A single glutamate stands out at this site: it is the only one there, it sits near the end of the target's chain, and nonpolar and aromatic residues crowd around it. The target is a lectin-like protein (isoform X1) from the deep-sea snail Gigantopelta aegis, perhaps only one domain of it. The binder is a nanobody, a single antibody domain that grips through three loops, CDR1 to CDR3.

Target sequence: MGQDVSKTAENKQKYVSIPGMIRHWSCGHFIHPRGGSKNPDNDTKLVIHDAIHSNMTFRFVQFEGPWGYIEHVTSGKVVHPRGGSSDPKSGTVLVLHEARHAGALFTFHYDYHLIQHKGGKYIHPKGGSVSPPNDTELVLHEDVHDGMRWVVVTVNNVETPLYVQ
Starting nanobody, the first parent sequence: QVQLVETGGGSVQAGDSLTLSCAASERTFDGFLIGWYRQVPGKEREPVAALRVRSGRTNYADSVEGRFTISRDNAKNTMYLRMSSLKPEDTAVYYCAAFTTDKGGKSKAYWGQGTQVTVSS

Modelled complex:
């Protein structure tokens, strides 16, 4: 029978390897790369969409303290404000890009259901609706309200944080 | 230093019920989420039930919804997983987990060492 369970694999913080979907709290739809590609091009916008498939899962890659990259699992690209600014203006659109630098750092505030860019602004559906339609773009904005709350779930809708150390 | 200890595992027959307990050495359940995970040899550990600490809101994997109930007792610093109508597919090592935020804003996960549940047909 060999080693029953690889004890190193079981204890290695496998939750870092478990993909999660980022679900809008109010409408129940998810963050996607526009078009749903397995390997979206750099600068592909992020949108809200109700579909569930393998190309819309993310993981958190810790960089320092609470800050890290939100990685699109199938492509390895990470969430960026378009233009890559470390202090993006209100309304800056979110995209996927391969670069990893200070302008792509985010944290999750799981108690408050918020996703914050290191520059201080939060991920919103454009327009801030509690019921954004499919293909609504994601932006950064400073406001806090019920239209910009997010939960991380498995494909079976069980809440599980994207992993940190 | 936080330690989680699962108890209540064992061997049962299909259709039986079993309750797992997870006791914390400190008030660890002051974080934001607690949950139960399970792992079958050769597979990844998967969440089966989660409870939001402040709101009390629960959610469950589709495969256990209606059969499993997560709860906790703050006075005893213990969380529970009540499992009913057990199936052979529920055979796994079950882990409790608690998630909290440290002073620097970093999310931390605390895990128990696991308890075996075996369901025979």
């Amino acid at each position: 029978m060999g080693q029953d369970v690889s004890k190193t694999a079981e204890n290695k913080q496998k939750y870092v390897s478990i993909p999660g979907m980022i679900r809008h709290w109010s409408c129940g739809h998810f963050i996607h790369p526009r078009g749903g590609s397995k390997n979206p091009d750099n600068d592909t916008k992020l949108v809200i969409h109700d579909a569930i498939h393998s190309n819309m899962t993310f993981r958190f890659v810790q960089f320092e303290g609470p800050w890290g990259y939100i990685e699109h699992v199938t492509s390895g690209k990470v969430v960026h404000p378009r233009g890559g600014s470390s202090d993006p203006k209100s309304g800056t659109v979110l995209v996927l890009h391969e670069a990893r630098h200070a302008g792509a750092l985010f944290t999750f505030h799981y108690d408050y259901h918020l996703i914050q860019h290191k520059g201080g602004k939060y991920i919103h559906p454009k327009g801030g609706s509690v019921s954004p339609p499919n293909d609504t773009e994601l932006v950064l904005h400073e406001d806090v309200h019920d239209g910009m709350r997010w939960v991380v779930v498995t494909v079976n809708n069980v809440e599980t944080p994207l992993y940190v150390q | 230093q936080v330690q989680l200890v699962e108890t209540g595992g064992g061997s049962v027959q299909a259709g039986d019920s079993l309750t797992l307990s997870c006791a914390a050495s400190e008030r660890t359940f002051d974080g934001f989420l607690i949950g139960w995970y399970r792992q079958v040899p050769g597979k990844e550990r998967e969440p089966v039930a989660a409870l939001r600490v402040r709101s009390g809101r629960t959610n469950y994997a589709d495969s256990v919804e209606g059969r499993f109930t997560i709860s906790r007792d703050n006075a005893k610093n213990t969380m529970y997983l009540r499992m009913s109508s057990l199936k052979p597919e529920d055979t796994a090592v079950y882990y409790c987990a608690a998630f909290t935020t440290d002073k620097g804003g970093k999310s931390k996960a605390y895990w128990g060492q696991g308890t075996q549940v075996t369901v025979s047909s």

Every structure here is modelled, and every verdict on binding is a prediction read from the modelled interface; nothing is measured. Numbering runs sequentially along each chain. The glutamate is the target's Glu159. In the starting model it faces the nanobody's Leu33, Arg52 and Asn59, while the target's Tyr110, Asp111 and Pro161 lie close by. Each mutant is compared with the parent sequence, meaning the best design so far.

## Phenylalanine 32 to valine

When phenylalanine 32 to valine is modelled, the complex with the target is strongly destabilized. The parent sequence stays. Phe32, in CDR1, lies against the target's Tyr110, Asp111 and Pro161. With Val32 the model no longer places the nanobody reliably, so no new contacts can be read. A likely reason is the lost ring: valine is smaller and offers much less surface to a tyrosine and a proline.

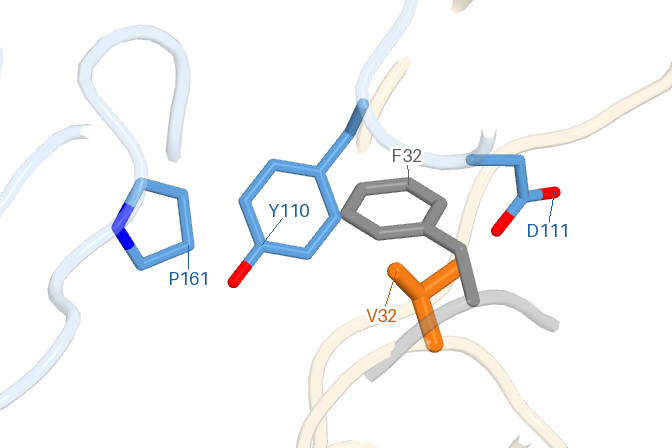
Phenylalanine 32 to valine, with the old side chain in gray, the new one in orange, and the target's Tyr110, Asp111 and Pro161 in blue. These views use one predicted model apiece and draw its polar contacts as dashes; the text goes by what most predictions agree on, which may be fewer bonds.

## Leucine 33 to valine

In silico, leucine 33 to valine should lower affinity for the target by a wide margin. The parent sequence is kept. Leu33, also in CDR1, rests on the target's Glu159 and Pro161. The mutant gives no dependable placement at the site. Both side chains are nonpolar, so size is the plain difference: valine is one carbon shorter and may not fill the same space.

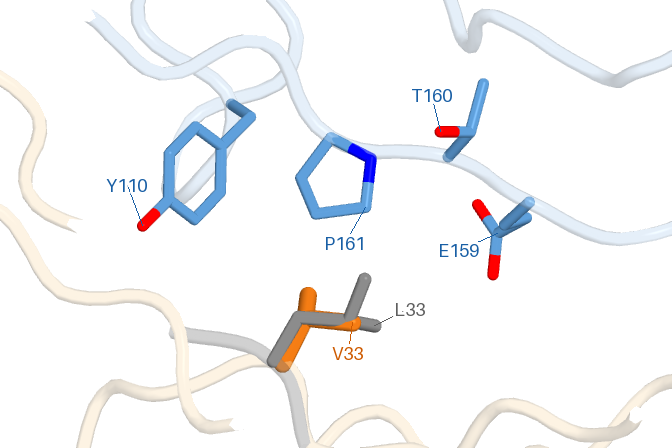
Leucine 33 to valine, with the target's Tyr110, Glu159, Thr160 and Pro161.

## Arginine 52 to phenylalanine

On this prediction, arginine 52 to phenylalanine would make binding much weaker. The change is dropped. In CDR2, Arg52 forms a salt bridge with the target's Glu159, hydrogen-bonds to the backbone of Tyr110 and touches His113. The mutant's pose is too uncertain to interpret. Phenylalanine can make neither the salt bridge nor the side-chain hydrogen bond, and it probably puts a bulky nonpolar ring among polar partners.

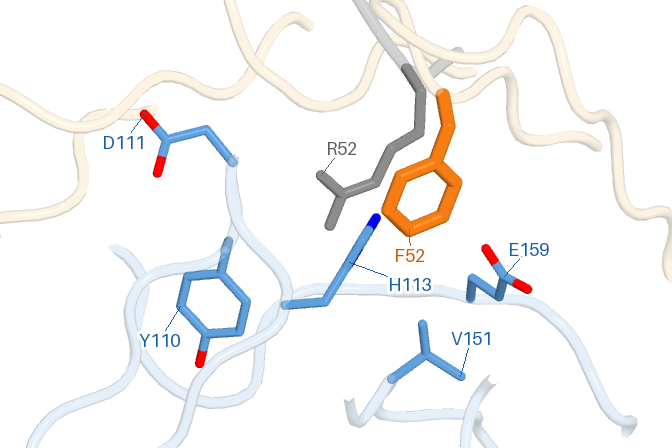
Arginine 52 to phenylalanine, with the target's Tyr110, Asp111, His113, Val151 and Glu159.

## Asparagine 59 to serine

So, the asparagine 59 to serine mutant versus the parent sequence: the mutant is predicted to bind tighter. It becomes the new parent sequence. Asn59, in CDR2, hydrogen-bonds to the backbone of the target's Glu159. Ser59 keeps that bond and also touches Val158. Elsewhere, two backbone-to-backbone hydrogen bonds appear, from the nanobody's Asp62 to the target's Asn156 and from Ser107 to Gln165. Serine is smaller yet still polar, which may let the chains settle closer here.

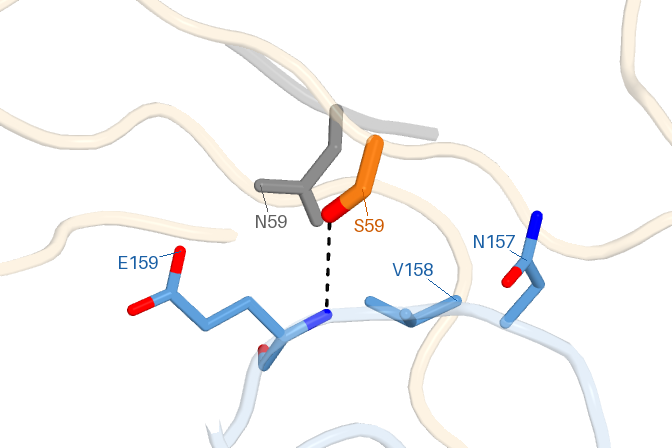
Asparagine 59 to serine, with the target's Asn157, Val158 and Glu159.

## Leucine 33 to arginine

This mutant is the parent sequence carrying leucine 33 to arginine, and it is predicted to fall far behind the parent sequence in binding the target. The change is not carried forward. In the current parent, Leu33 rests on the target's Glu159. Arginine's positive charge might be expected to suit a glutamate, yet the model finds no trustworthy pose. Arginine is longer and charged, so it probably cannot take the place of a compact nonpolar side chain.

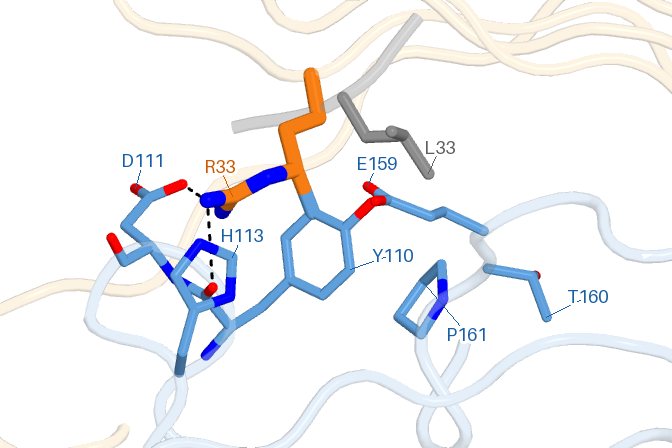
Leucine 33 to arginine, with the target's Tyr110, Asp111, His113, Glu159, Thr160 and Pro161.

## Lysine 108 to arginine

When lysine 108 to arginine is modelled, the complex with the target is essentially unaffected. The parent sequence stays as it is. Lys108, in CDR3, only just reaches the target's Gln165. Arg108 packs against Gln165 and hydrogen-bonds to it, but the backbone bond between the nanobody's Asp62 and the target's Asn156 disappears. The gain and the loss may roughly cancel; both side chains carry the same positive charge.

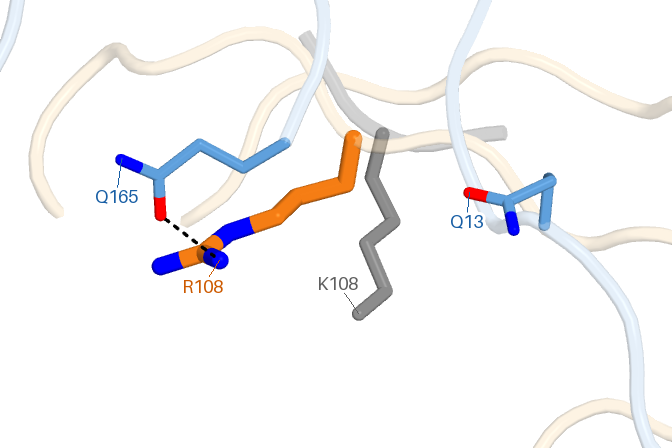
Lysine 108 to arginine, with the target's Gln13 and Gln165.

## Phenylalanine 99 to leucine

In silico, phenylalanine 99 to leucine should lower affinity for the target considerably. The parent sequence is retained. Phe99, in CDR3, packs against the target's Pro161 and Val164. With Leu99 the nanobody's position is no longer predicted with confidence. Leucine is still nonpolar, so the loss probably comes from giving up the larger, flat aromatic ring.

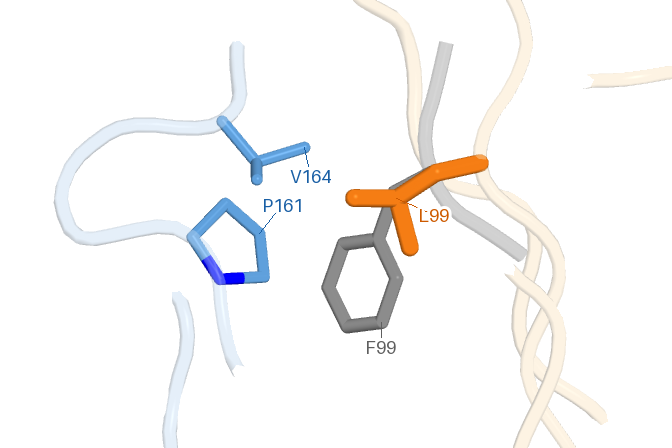
Phenylalanine 99 to leucine, with the target's Pro161 and Val164.

## Alanine 109 to threonine

On this prediction, alanine 109 to threonine would make binding much weaker. The change is set aside. Ala109, late in CDR3, sits against the target's Val164. The mutant yields no reliable arrangement to compare. Threonine is larger and brings a polar hydroxyl, and either could be unwelcome where a small methyl group meets a valine.

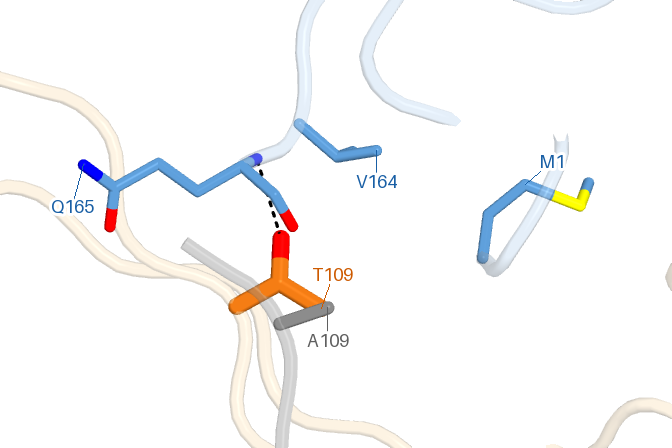
Alanine 109 to threonine, with the target's Met1, Val164 and Gln165.

## Serine 107 to tyrosine

So, the serine 107 to tyrosine mutant versus the parent sequence: the mutant is predicted to bind far weaker. The parent sequence does not change. Ser107, in CDR3, pairs backbone to backbone with the target's Gln165. Tyr107 instead lays its ring on the target's Tyr110 and Tyr163, but the backbone pairing is gone and the nanobody's Phe32 loses touch with Asp111. The bulk of tyrosine probably pushes the loop out of place, at a cost the new aromatic contacts don't repay.

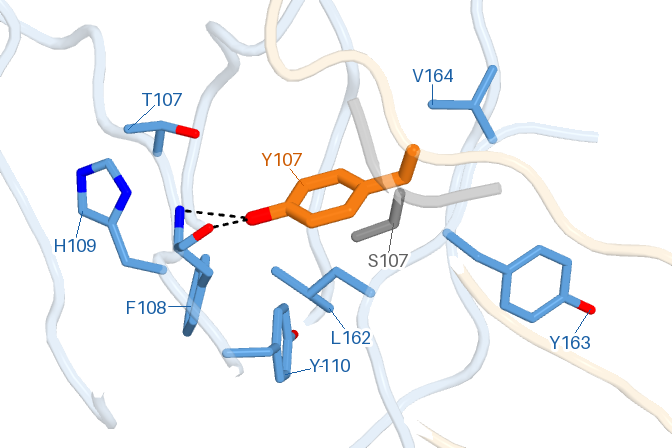
Serine 107 to tyrosine, with the target's Thr107, Phe108, His109, Tyr110, Leu162, Tyr163 and Val164.

## Phenylalanine 32 to histidine, arginine 52 to threonine, threonine 101 to proline

This mutant carries phenylalanine 32 to histidine, arginine 52 to threonine and threonine 101 to proline together, and it is predicted to bind the target far less well than the parent sequence. None of the three is kept. Before the changes, Phe32 covers the target's Tyr110, Asp111 and Pro161, Arg52 bonds to the backbone of Tyr110 and to Glu159, and Thr101 makes only slight contact with Asp111. Afterwards no contact can be read with confidence. Histidine is smaller and more polar than phenylalanine, which may hurt, but the three effects can't be separated.

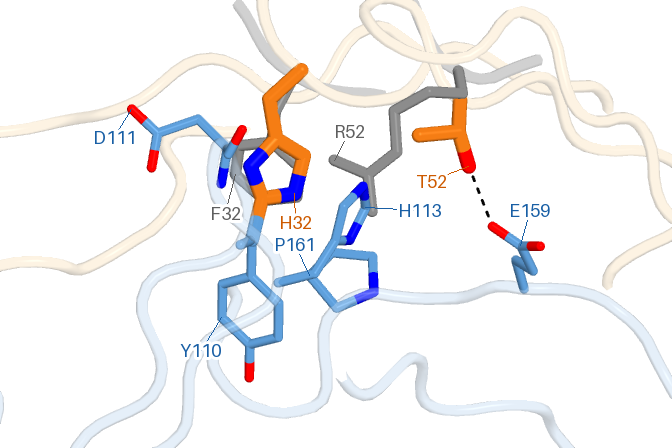
Phenylalanine 32 to histidine and arginine 52 to threonine, with the target's Tyr110, Asp111, His113, Glu159 and Pro161.

## Lysine 106 to leucine

When lysine 106 to leucine is modelled, the complex with the target is stabilized. The mutant becomes the new parent sequence. Lys106, in CDR3, touches the target's Gly65 and Pro66 and hydrogen-bonds to Gln165. Leu106 turns to Tyr15, Phe60, Gln62 and Val164. The nanobody's Pro47 gains a backbone bond to Asn156, Arg57 packs on Trp25 and Phe99 reaches Tyr163, while Phe32's contact with Asp111 and the backbone bonds of Asp62 and Ser107 are lost. A nonpolar side chain probably suits this largely nonpolar patch better than a charged one.

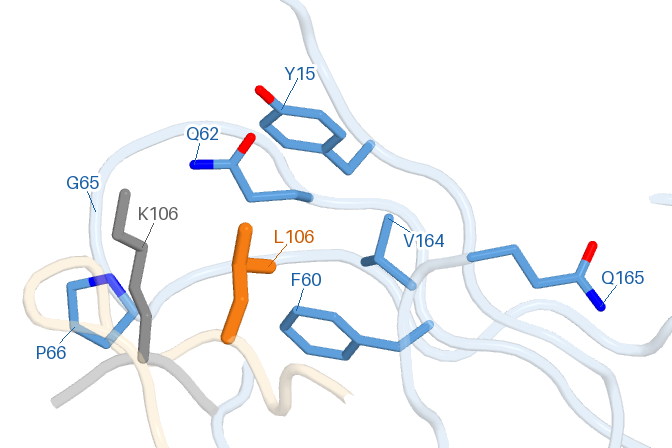
Lysine 106 to leucine, with the target's Tyr15, Phe60, Gln62, Gly65, Pro66, Val164 and Gln165.

## Leucine 106 to glutamine

In silico, leucine 106 to glutamine should lower affinity for the target. The parent sequence keeps Leu106. Gln106 gives up the target's Tyr15, Phe60, Gln62 and Val164 for Gly65 and a hydrogen bond to Gln165. The whole pose shifts: the nanobody's Phe99 and Ala109 now touch Val164 and Lys108 touches Gln165, but Leu33 leaves Pro161, Phe99 leaves Tyr163 and Pro47 loses its bond to Asn156. Glutamine's polar end is probably a poor match for the nonpolar patch.

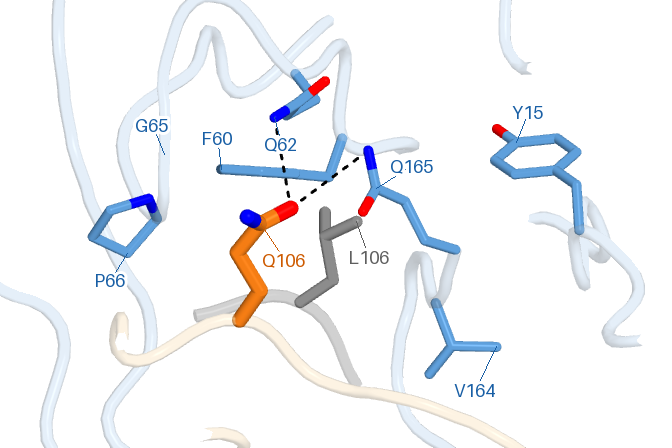
Leucine 106 to glutamine, with the target's Tyr15, Phe60, Gln62, Gly65, Pro66, Val164 and Gln165.

## Serine 107 to glycine

On this prediction, serine 107 to glycine would make binding much weaker. The change is rejected. In the current parent, Ser107 touches the target's Tyr110, Pro161 and Tyr163 and pairs backbone to backbone with Val164. Gly107 keeps only faint contact with Tyr163, Val164 and Gln165. The pose moves, and the nanobody's Leu33, Pro47 and Leu106 each lose a contact. Glycine has no side chain to pack and makes the loop more flexible, which may explain the slippage.

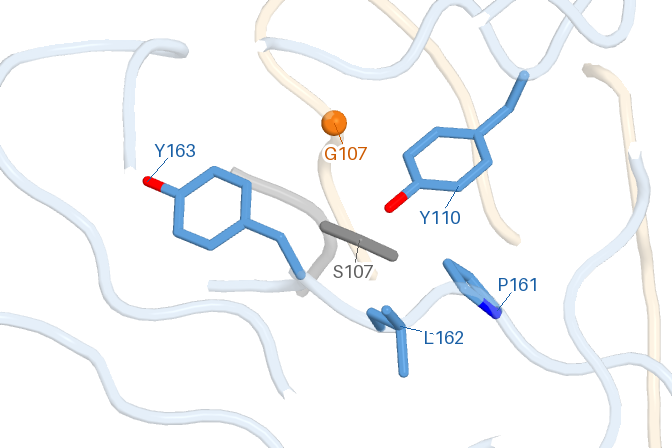
Serine 107 to glycine, with the target's Tyr110, Pro161, Leu162 and Tyr163.

## Arginine 52 to serine, serine 59 to asparagine, lysine 108 to arginine

So, the mutant with arginine 52 to serine, serine 59 to asparagine and lysine 108 to arginine versus the parent sequence: the mutant is predicted to bind tighter. All three changes carry forward. Ser52 keeps a hydrogen bond to the target's His113 but gives up the salt bridge with Glu159 and the bond to Tyr110. Asn59 bonds to both the backbone and the side chain of Glu159 and packs on Val158. Arg108 packs on Val164 and bonds to the backbone of Gln165. Asn59 may partly make up for the lost salt bridge, but credit can't be divided among the three.

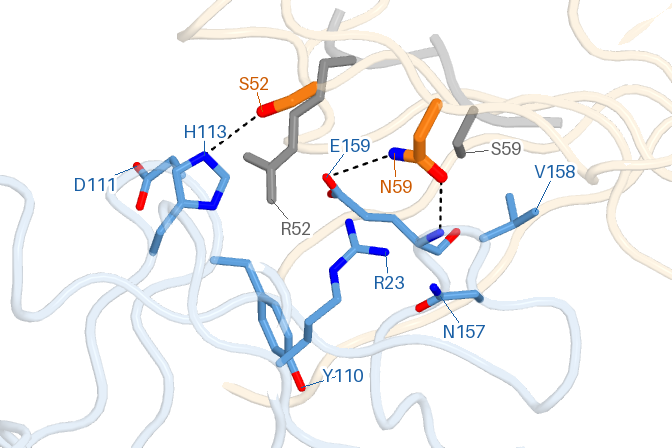
Serine 59 to asparagine and arginine 52 to serine, with the target's Arg23, Tyr110, Asp111, His113, Asn157, Val158 and Glu159.

## Serine 55 to alanine, arginine 57 to glutamine, arginine 108 to asparagine

This mutant carries serine 55 to alanine, arginine 57 to glutamine and arginine 108 to asparagine, and it is predicted to do far worse than the parent sequence in binding the target. The parent sequence stands. Ser55 makes only slight contact with the target's Trp25 and His113. Arg57 packs on Trp25 and bonds to its backbone, and Arg108 holds Val164 and the backbone of Gln165. The mutant has no settled pose. Two positive charges and their longer side chains go at once, a plausible cause, though no single change can be blamed.

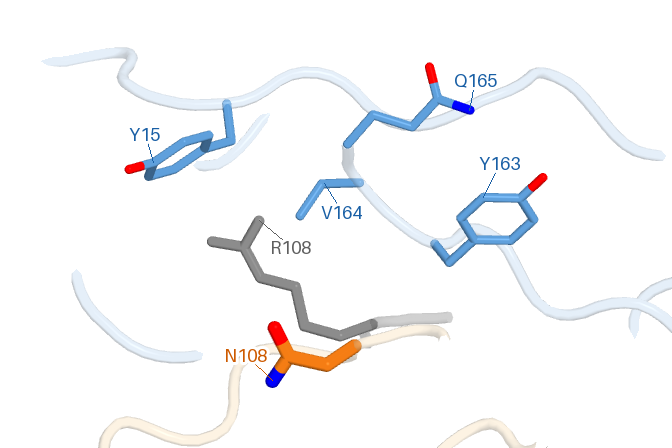
Arginine 108 to asparagine, with the mutant laid onto the earlier design's pose, and the target's Tyr15, Tyr163, Val164 and Gln165.

## Phenylalanine 99 to tyrosine, serine 107 to leucine, arginine 108 to tyrosine

When phenylalanine 99 to tyrosine, serine 107 to leucine and arginine 108 to tyrosine are modelled together, the complex with the target is strongly destabilized. The parent sequence remains. Phe99 packs on the target's Pro161 and Tyr163, Ser107 touches Tyr110 and Tyr163 and pairs with the backbone of Val164, and Arg108 holds Val164 and Gln165. None of this can be traced in the mutant. Leucine's extra bulk at 107 may contribute, but the changes came together.

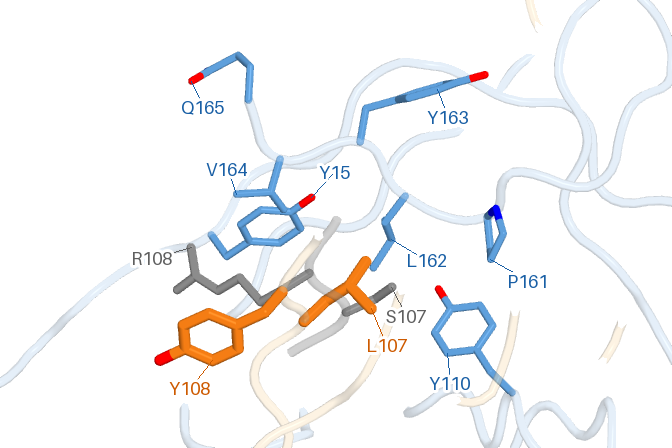
Serine 107 to leucine and arginine 108 to tyrosine, with the target's Tyr15, Tyr110, Pro161, Leu162, Tyr163, Val164 and Gln165.

## The overall best

The best design is the parent sequence that carries Ser52, Asn59, Leu106 and Arg108. Asn59 is also the starting residue, so three positions differ from the start. Its predicted binding is far stronger than the starting nanobody's.

Final sequence: QVQLVETGGGSVQAGDSLTLSCAASERTFDGFLIGWYRQVPGKEREPVAALSVRSGRTNYADSVEGRFTISRDNAKNTMYLRMSSLKPEDTAVYYCAAFTTDKGGLSRAYWGQGTQVTVSS

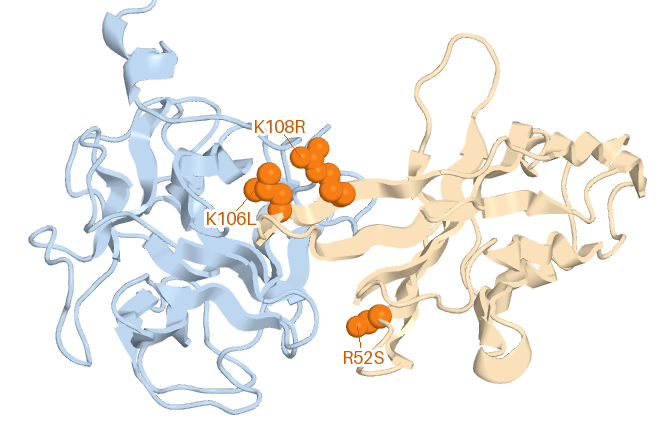
The whole final complex, with the target in pale blue, the nanobody in pale orange, and the side chains that differ from the start as orange spheres.

## What this target wants from a binder

The predictions favor a nonpolar core in the nanobody, ringed by polar and positive side chains. Position 32 favors phenylalanine against the target's Tyr110 and Pro161, and position 99 favors it against Pro161 and Tyr163; shrinking either ring to an aliphatic side chain is predicted to be costly. Position 33 wants leucine itself, neither shorter nor charged. Position 106 favors a nonpolar side chain near Tyr15 and Val164, over lysine or glutamine.

Space looks tight at the end of CDR3. Position 107 favors serine, since both glycine and tyrosine fare much worse, and position 109 favors alanine over threonine.

Around Glu159, position 59 wants a small polar side chain that can hydrogen-bond. Serine and asparagine each appear in an improved design, so the choice may depend on the neighbors. Position 52 should avoid phenylalanine; serine works there in company, though its own share is unknown. Arginine at 108 is about equal to lysine when tested alone, and arginine at 57 sits well on Trp25, but the evidence against replacing either comes only from combined changes. Arg54, beside Asp111 and Tyr112, is never varied, so keeping it is simply the cautious choice.